# Recognizing the strand surface of CusF with an antibody Fv

A site built mainly from β-strands offers a binder a mixed chemical surface, in which nonpolar side chains lie among charged groups, amides and exposed backbone. The problem is to cover the nonpolar parts without stranding polar groups away from water. Here that site belonged to the copper-binding protein CusF from Alphaproteobacteria, and the binder was an antibody Fv.

Target sequence: MKKILPAILLAIATAGASQPAFAHGATQPKHGGIVSMSGETLFELVNAPTGIQLFVVDDDEPVVATAMTAKLSLDAGGKTQNIMLKPAAGNRFDGPVLKLKPGAKLGVLVIDKTSQAHLGTTFIIK

Starting design: VH: QVQLVQSGAEVKKPGASVKVSCKASGYTSTNALSNWVRQAPGQGLEWMGLIGDGVPITNYAQKLQGRVTMTTDTSTSTAYMELRSLRSDDTAVYYCARKDSHSRDLYWGQGTLVTVSS VL: DIQMTQSPSSLSASVGDRVTITCKASQNEEISVGWYQQKPGKAPKRLIYSTSKLASGVPSRFSGSGSGTEFTLTISNLQPEDFATYYCQQDGDFTWTFGQGTKLEIK

Backbone model:
Amino acid sequence: MKKILPAILLAIATAGASQPAFAHGATQPKHGGIVSMSGETLFELVNAPTGIQLFVVDDDEPVVATAMTAKLSLDAGGKTQNIMLKPAAGNRFDGPVLKLKPGAKLGVLVIDKTSQAHLGTTFIIK
Amino acid sequence: QVQLVQSGAEVKKPGASVKVSCKASGYTSTNALSNWVRQAPGQGLEWMGLIGDGVPITNYAQKLQGRVTMTTDTSTSTAYMELRSLRSDDTAVYYCARKDSHSRDLYWGQGTLVTVSS
Amino acid sequence: DIQMTQSPSSLSASVGDRVTITCKASQNEEISVGWYQQKPGKAPKRLIYSTSKLASGVPSRFSGSGSGTEFTLTISNLQPEDFATYYCQQDGDFTWTFGQGTKLEIK
């Protein structure tokens, strides 16, 4: 079993926000977005009014966003737009407001600045 | 260990296109990045672009934008680079370099010589 | 785009020497620098990644260092098999940029 404890440890301090551990609930959104699993990496994409938010959990461990670079590639209607995300608090990366049409493909690439290892997935917008 | 085998040498005329393949074998992952690098005779290394397999990321060098197309075939673990409207200064050895997800290892193909002459 | 300017363009050294190759980035950012060795007719081989980390199987006589805009590859106790061309490479903004190369000739 995985690091169920980050939500649980936070839940010790914030019991009302307790969520099931990442075991079988790893595919459930934590931030109200859409989820994509790629190998052992969970990506959650939130299209908030203030802009795109991406949350990354690798092998049940939230990543450290400031240790990484992240890029989105939006392919809509045969046109590709590359968007660099900015690291934010915890495992969150922030981007601009995007108009996401059904059928659009949104590629995610995250690279660890130190190891140069990469993580990635594809979202298909409903 | 991952091994990369590229397609064979090609001779082309100016104005033609060439498509080079790069097949990975051995242990491979589902989210690979393939970089393409070329080297003209007696010259240094020039990055051409990056394509993901399992991750729809594509990024081309600015000077090649519009002339290059990179694709992948996930079922065969093969990356492709197509260069159109060939000119004599496109004569080079073309390399693929692959990195799998979560890996720090970088593997190179053996290179493909493309000669463009009239 | 970040440009990588490498120096010297060539150098000559004897077995046992210590040599240093320098690479300068056009922008002052926290970039990740790789170093590559290439022998005639062969694909490049990565020696160093992330500025200072040895790639798998690379002898410890190779070392990388640097920060800001200046980066170095040092080869200590130069061996006959180290005759090659060396390239620095920027890798950190979803693009690669290579330096022009340094040809190391061993007497």

Every structure and outcome below was computed, reflecting a model's estimate of the interface rather than an experiment. Binder residues carry the prefix H: (heavy chain) or L: (light chain), target residues carry none, and numbering runs sequentially along each chain.

At the start, the heavy chain lay across the strands around L109 and H118, while the light chain met the loop near T114 and a patch around M84. Each mutation was made in the best design so far, called the working design, and compared with it.

## 1. Design L:S32H

L:S32H, in CDR-L1, left predicted affinity about the same. The serine had hydrogen-bonded to Q116, whereas histidine rested against K113 and bonded to its backbone. One polar contact apparently substituted for another, and the mutation was not kept.

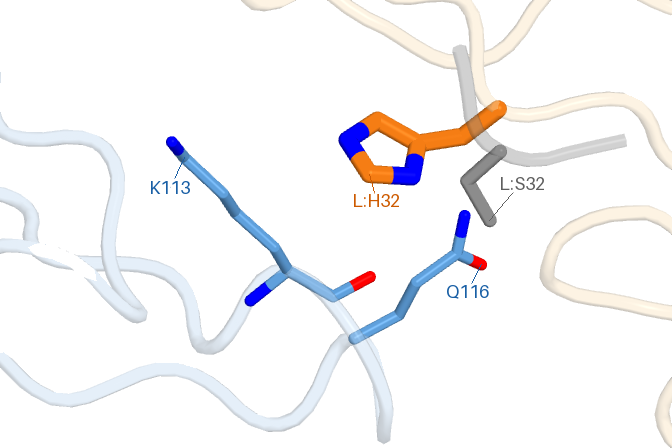
L:S32H beside K113 and Q116, with the old side chain in gray, the new one in orange and target residues in blue. Only one of the repeated predictions is pictured each time, with dashes for its possible hydrogen bonds; some don't hold up in repeat predictions, and the text doesn't count them.

## 2. Design L:F94N

L:F94N, in CDR-L3, was predicted to diminish binding. Phenylalanine had covered a largely nonpolar patch formed by T69, A70, K71, M84, L109 and I111. The variant could not be placed reliably, so its contacts were unknown, but a small, polar amide would plausibly cover this patch poorly. Phenylalanine stayed.

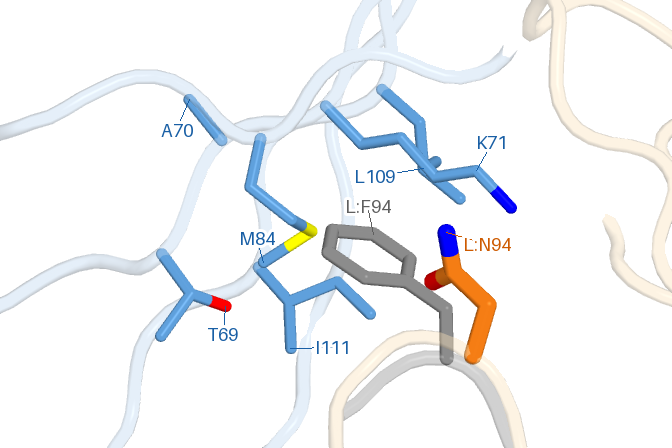
L:F94N laid onto the earlier design's pose, near K71, M84, L109 and I111.

## 3. Design H:R104S

With H:R104S, in CDR-H3, predicted affinity was higher. Arginine had merely leaned on S115, while serine hydrogen-bonded to its backbone. L:D91 also gained a hydrogen bond to Q116, although H:N31 lost its backbone bond to H118. A short hydroxyl side chain probably fitted this loop better than a long cation. This became the working design.

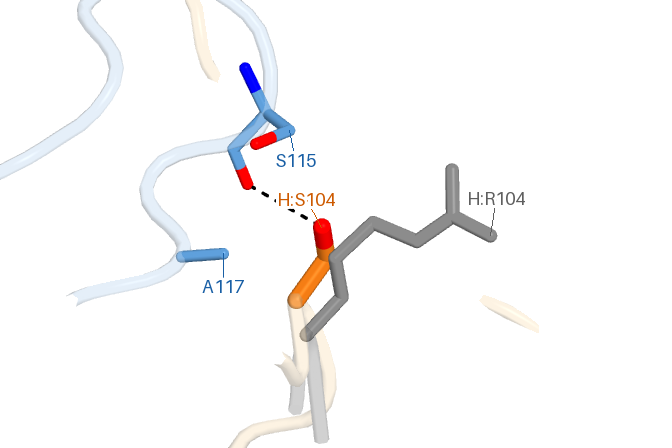
H:R104S with S115 and A117.

## 4. Design H:L33R

H:L33R, in CDR-H1, ranked far lower and was discarded. Leucine had sat against L109 and H118, in the middle of the site. No dependable binding arrangement emerged for arginine, whose bulky, charged tip would likely be costly to bury there.

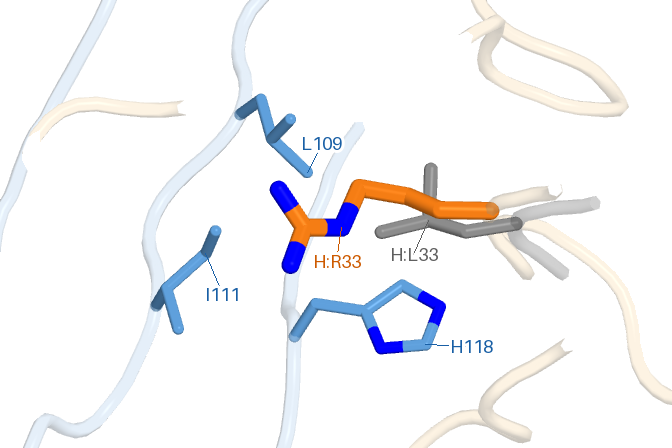
H:L33R with L109, I111 and H118.

## 5. Design H:L33K

H:L33K was expected to reduce affinity greatly and was dropped. Again, the complex could not be modelled with confidence. Lysine is slimmer than arginine, so the shared result suggested that neither cation could replace leucine's nonpolar contact with L109 and H118.

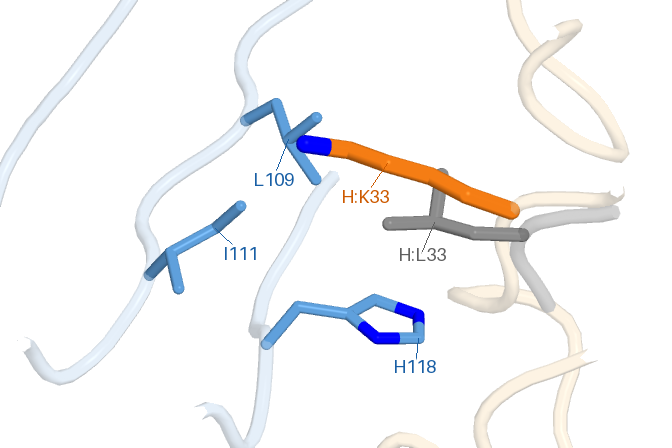
H:L33K laid onto the earlier design's pose, near L109, I111 and H118.

## 6. Design H:H102R

H:H102R, in CDR-H3, was predicted to boost binding. Histidine had hydrogen-bonded to T41 and D58, paired its backbone with that of H118 and touched L119. Arginine kept the T41 bond and formed a salt bridge with D58, although the other contacts were absent from this model. Elsewhere, H:K99 bonded to H118 and L:R46 to Q116, while L:Y49 left S115.

Histidine is mostly neutral at physiological pH, so a full positive charge probably complemented the carboxylate better. The mutation joined H:R104S in the working design.

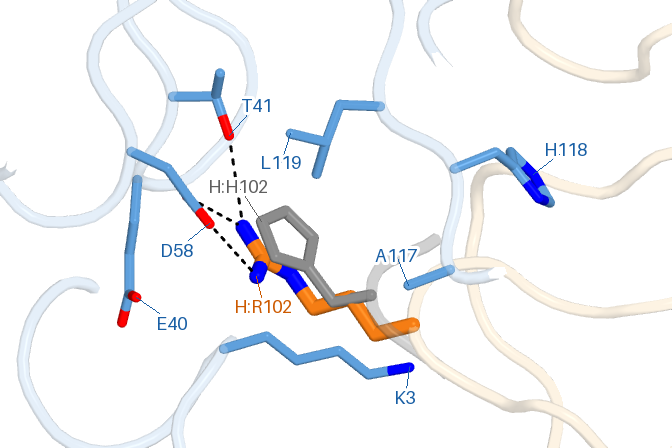
H:H102R with T41, D58, H118 and L119.

## 7. Design L:E30D

L:E30D, in CDR-L1, made little difference to the ranking and was not adopted. Glutamate had only grazed K113, whereas aspartate formed a salt bridge with it. Ion pairs at the rim of an interface compete with water, which may explain why this one brought no clear predicted benefit.

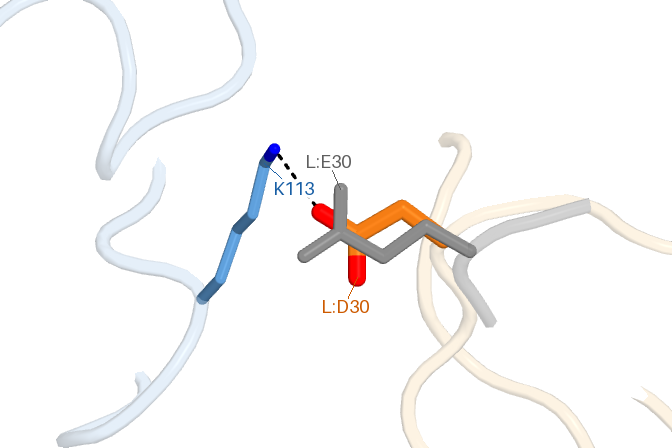
L:E30D with K113.

## 8. Design H:Y27F

Predicted affinity was essentially unchanged by H:Y27F, in CDR-H1. Neither ring made a lasting contact with the target, so removing the hydroxyl had little to alter. Tyrosine was retained.

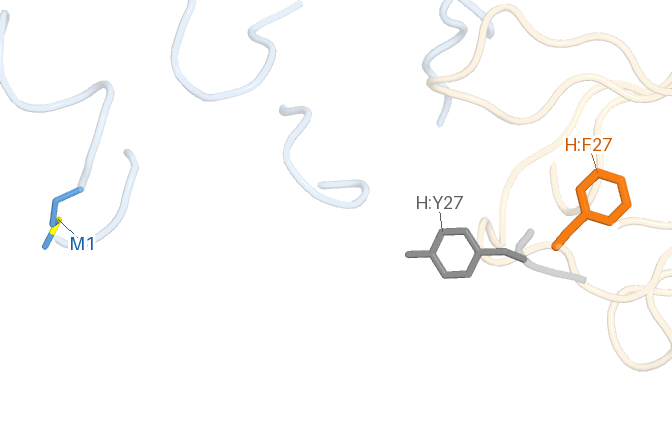
H:Y27F with the target's M1.

## 9. Design H:L33Q

With H:L33Q, predicted affinity was much lower. Glutamine still touched H118 and even hydrogen-bonded to it, but the L109 contact disappeared. So did the bonds from H:K99 and H:S101 to H118 and from L:R46 to Q116.

Because glutamine is neutral, charge alone could not explain the losses at this position. All three replacements put a polar group where leucine had offered hydrocarbon, pointing to a need for nonpolar contact. Leucine remained.

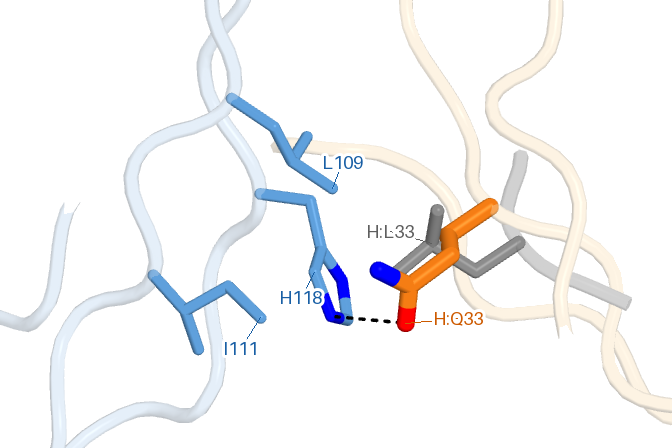
H:L33Q with L109, I111 and H118.

## 10. Design H:S101A

H:S101A, in CDR-H3, ranked about level with the working design and was set aside. Alanine preserved the close contact with H118 but could not make serine's hydrogen bond to its backbone. H:K99 also lost its bond to H118, while H:S104 and L:Y49 regained contact with S115. The hydroxyl seemed dispensable, perhaps because these shifts offset one another.

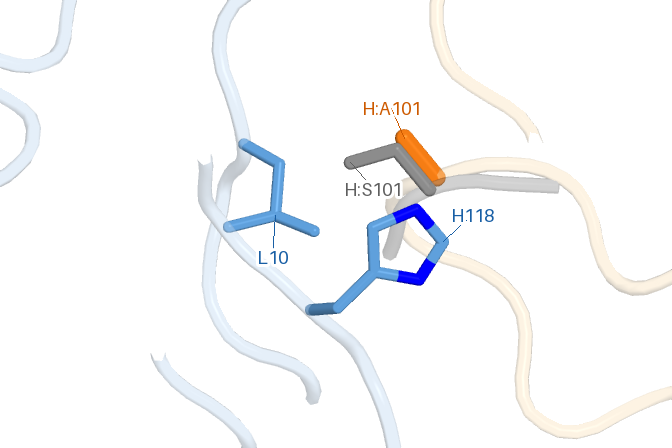
H:S101A near H118, with the old binder laid onto the new pose.

## 11. Design L:D91S

L:D91S, in CDR-L3, was expected to reduce affinity. Aspartate had hydrogen-bonded to Q116, whereas serine held no consistent contact with the target. L:R46 lost its bond to Q116 too, and H:I57 drew away from S73. The carboxylate probably supported a polar network around Q116, and it was kept.

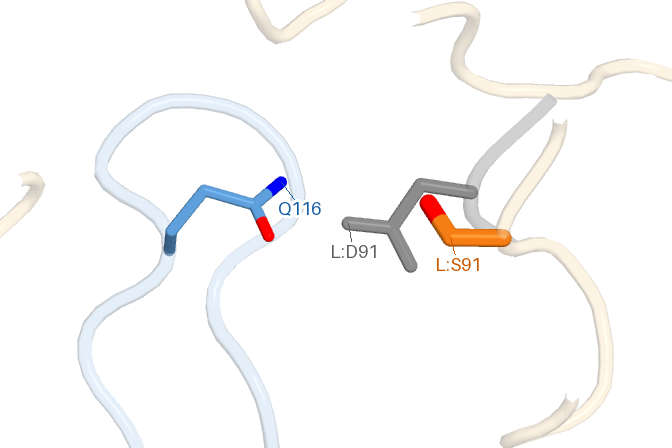
L:D91S with Q116.

## 12. Design L:F94Y

L:F94Y left predicted binding much as it was and was not carried forward. Of the patch that phenylalanine had covered, tyrosine contacted only K71, while H:R102 recovered the H118 backbone pairing and the L119 contact. Set beside asparagine, this suggested that an aromatic ring mattered more than its exact footprint.

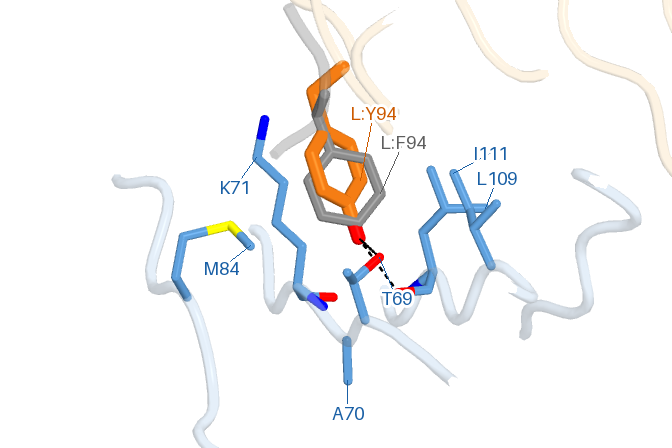
L:F94Y with K71, M84, L109 and I111.

## 13. Design H:P56F

H:P56F, in CDR-H2, was predicted to boost binding greatly. Proline had rested on G107 and T122, with a backbone hydrogen bond to S73. Phenylalanine spread across S73, L74, D75, K105 and G107, and its backbone bonded to T122 instead. H:N31 gained a bond to the G120 backbone and H:R102 paired with the H118 backbone, while H:I57 gave up S73 and G107.

Glycine has no side chain, so G107 probably left a hollow that the larger ring could fill. Replacing proline also supplied a backbone NH, which may have contributed. The mutation entered the working design.

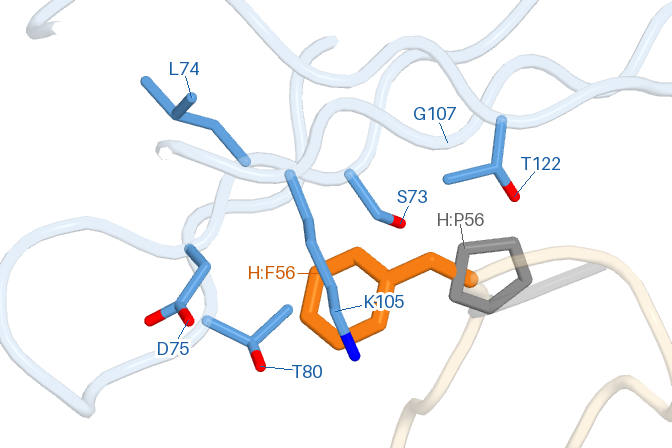
H:P56F with S73, L74, D75, K105, G107 and T122.

## 14. Design H:R102N

H:R102N ranked lower, so arginine stayed. Asparagine preserved the H118 backbone pairing and the L119 contact but lost both the T41 hydrogen bond and the D58 salt bridge. L:S50 also replaced L:R46 as a partner for Q116. Together with the histidine comparison, this suggested that arginine's reach and charge accounted for its advantage.

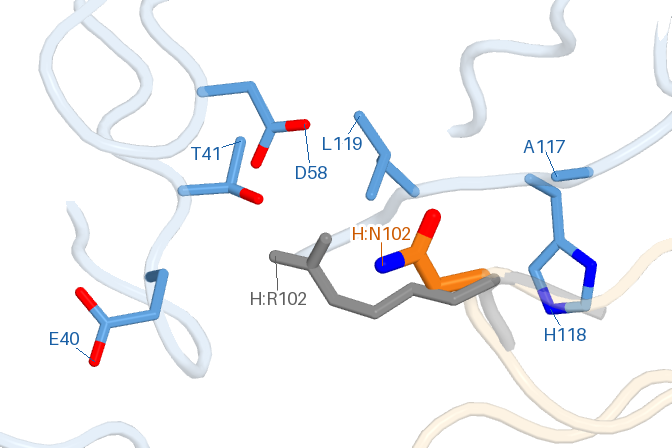
H:R102N with T41, D58, H118 and L119.

## 15. Design L:S32V

L:S32V had no appreciable effect on predicted affinity and was not retained. Valine gave up the hydrogen bond to Q116 without finding another partner, and L:S50 no longer pressed against T114. As with histidine here, serine's bond appeared expendable, perhaps because Q116 had other partners.

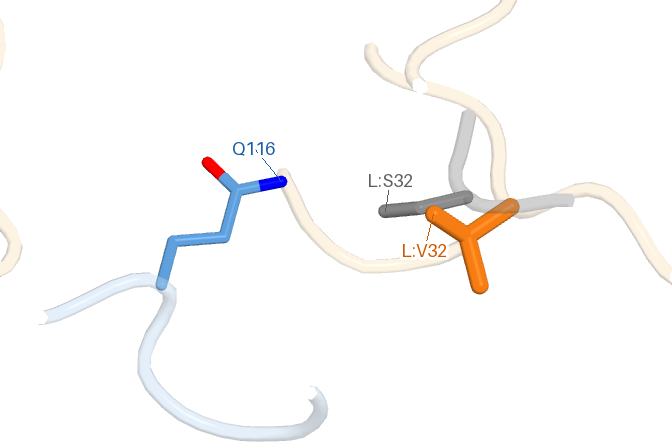
L:S32V with Q116.

## 16. Design H:D100E

The ranking held roughly steady with H:D100E, in CDR-H3. Both acids only brushed H118, so the extra methylene found nothing new, although L:F94 picked up a contact with T69. The working design kept aspartate.

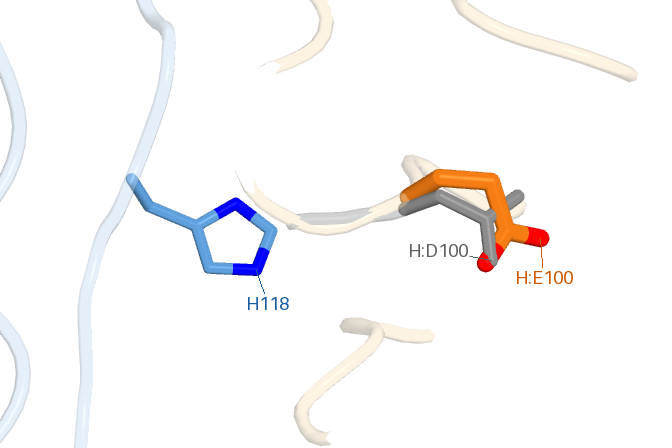
H:D100E with H118.

## What CusF asked of a binder

The best design overall combined H:R104S, H:H102R and H:P56F. It ranked far higher than the starting design, and its interface was predicted with confidence.

Final design: VH: QVQLVQSGAEVKKPGASVKVSCKASGYTSTNALSNWVRQAPGQGLEWMGLIGDGVFITNYAQKLQGRVTMTTDTSTSTAYMELRSLRSDDTAVYYCARKDSRSSDLYWGQGTLVTVSS VL: DIQMTQSPSSLSASVGDRVTITCKASQNEEISVGWYQQKPGKAPKRLIYSTSKLASGVPSRFSGSGSGTEFTLTISNLQPEDFATYYCQQDGDFTWTFGQGTKLEIK

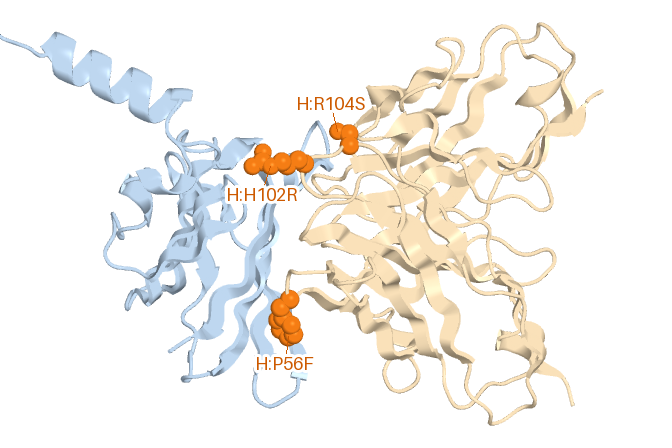
The whole final complex, with the target in pale blue, the binder in pale orange and side chains that differ from the start as orange spheres.

The predictions favored nonpolar side chains on the strand face: leucine at H:33 against L109 and H118, phenylalanine at H:56 over G107 and its neighbors, and an aromatic ring at L:94 near K71 and M84. Around these, they favored specific polar partners: arginine at H:102 for D58 and T41, a small serine at H:104 beside the S115 backbone, and aspartate at L:91 near Q116, although that bond was not evident in the final model. Positions H:27, H:100, H:101, L:30 and L:32 tolerated the substitutions tried.

The predictions most strongly disfavored charged or polar side chains at H:33. They also argued against a small amide at L:94, removing the positive charge at H:102 and replacing the acid at L:91 with serine. A new hydrogen bond or salt bridge was not enough in itself to raise predicted affinity, and the largest gain came with an aromatic ring laid across the strands.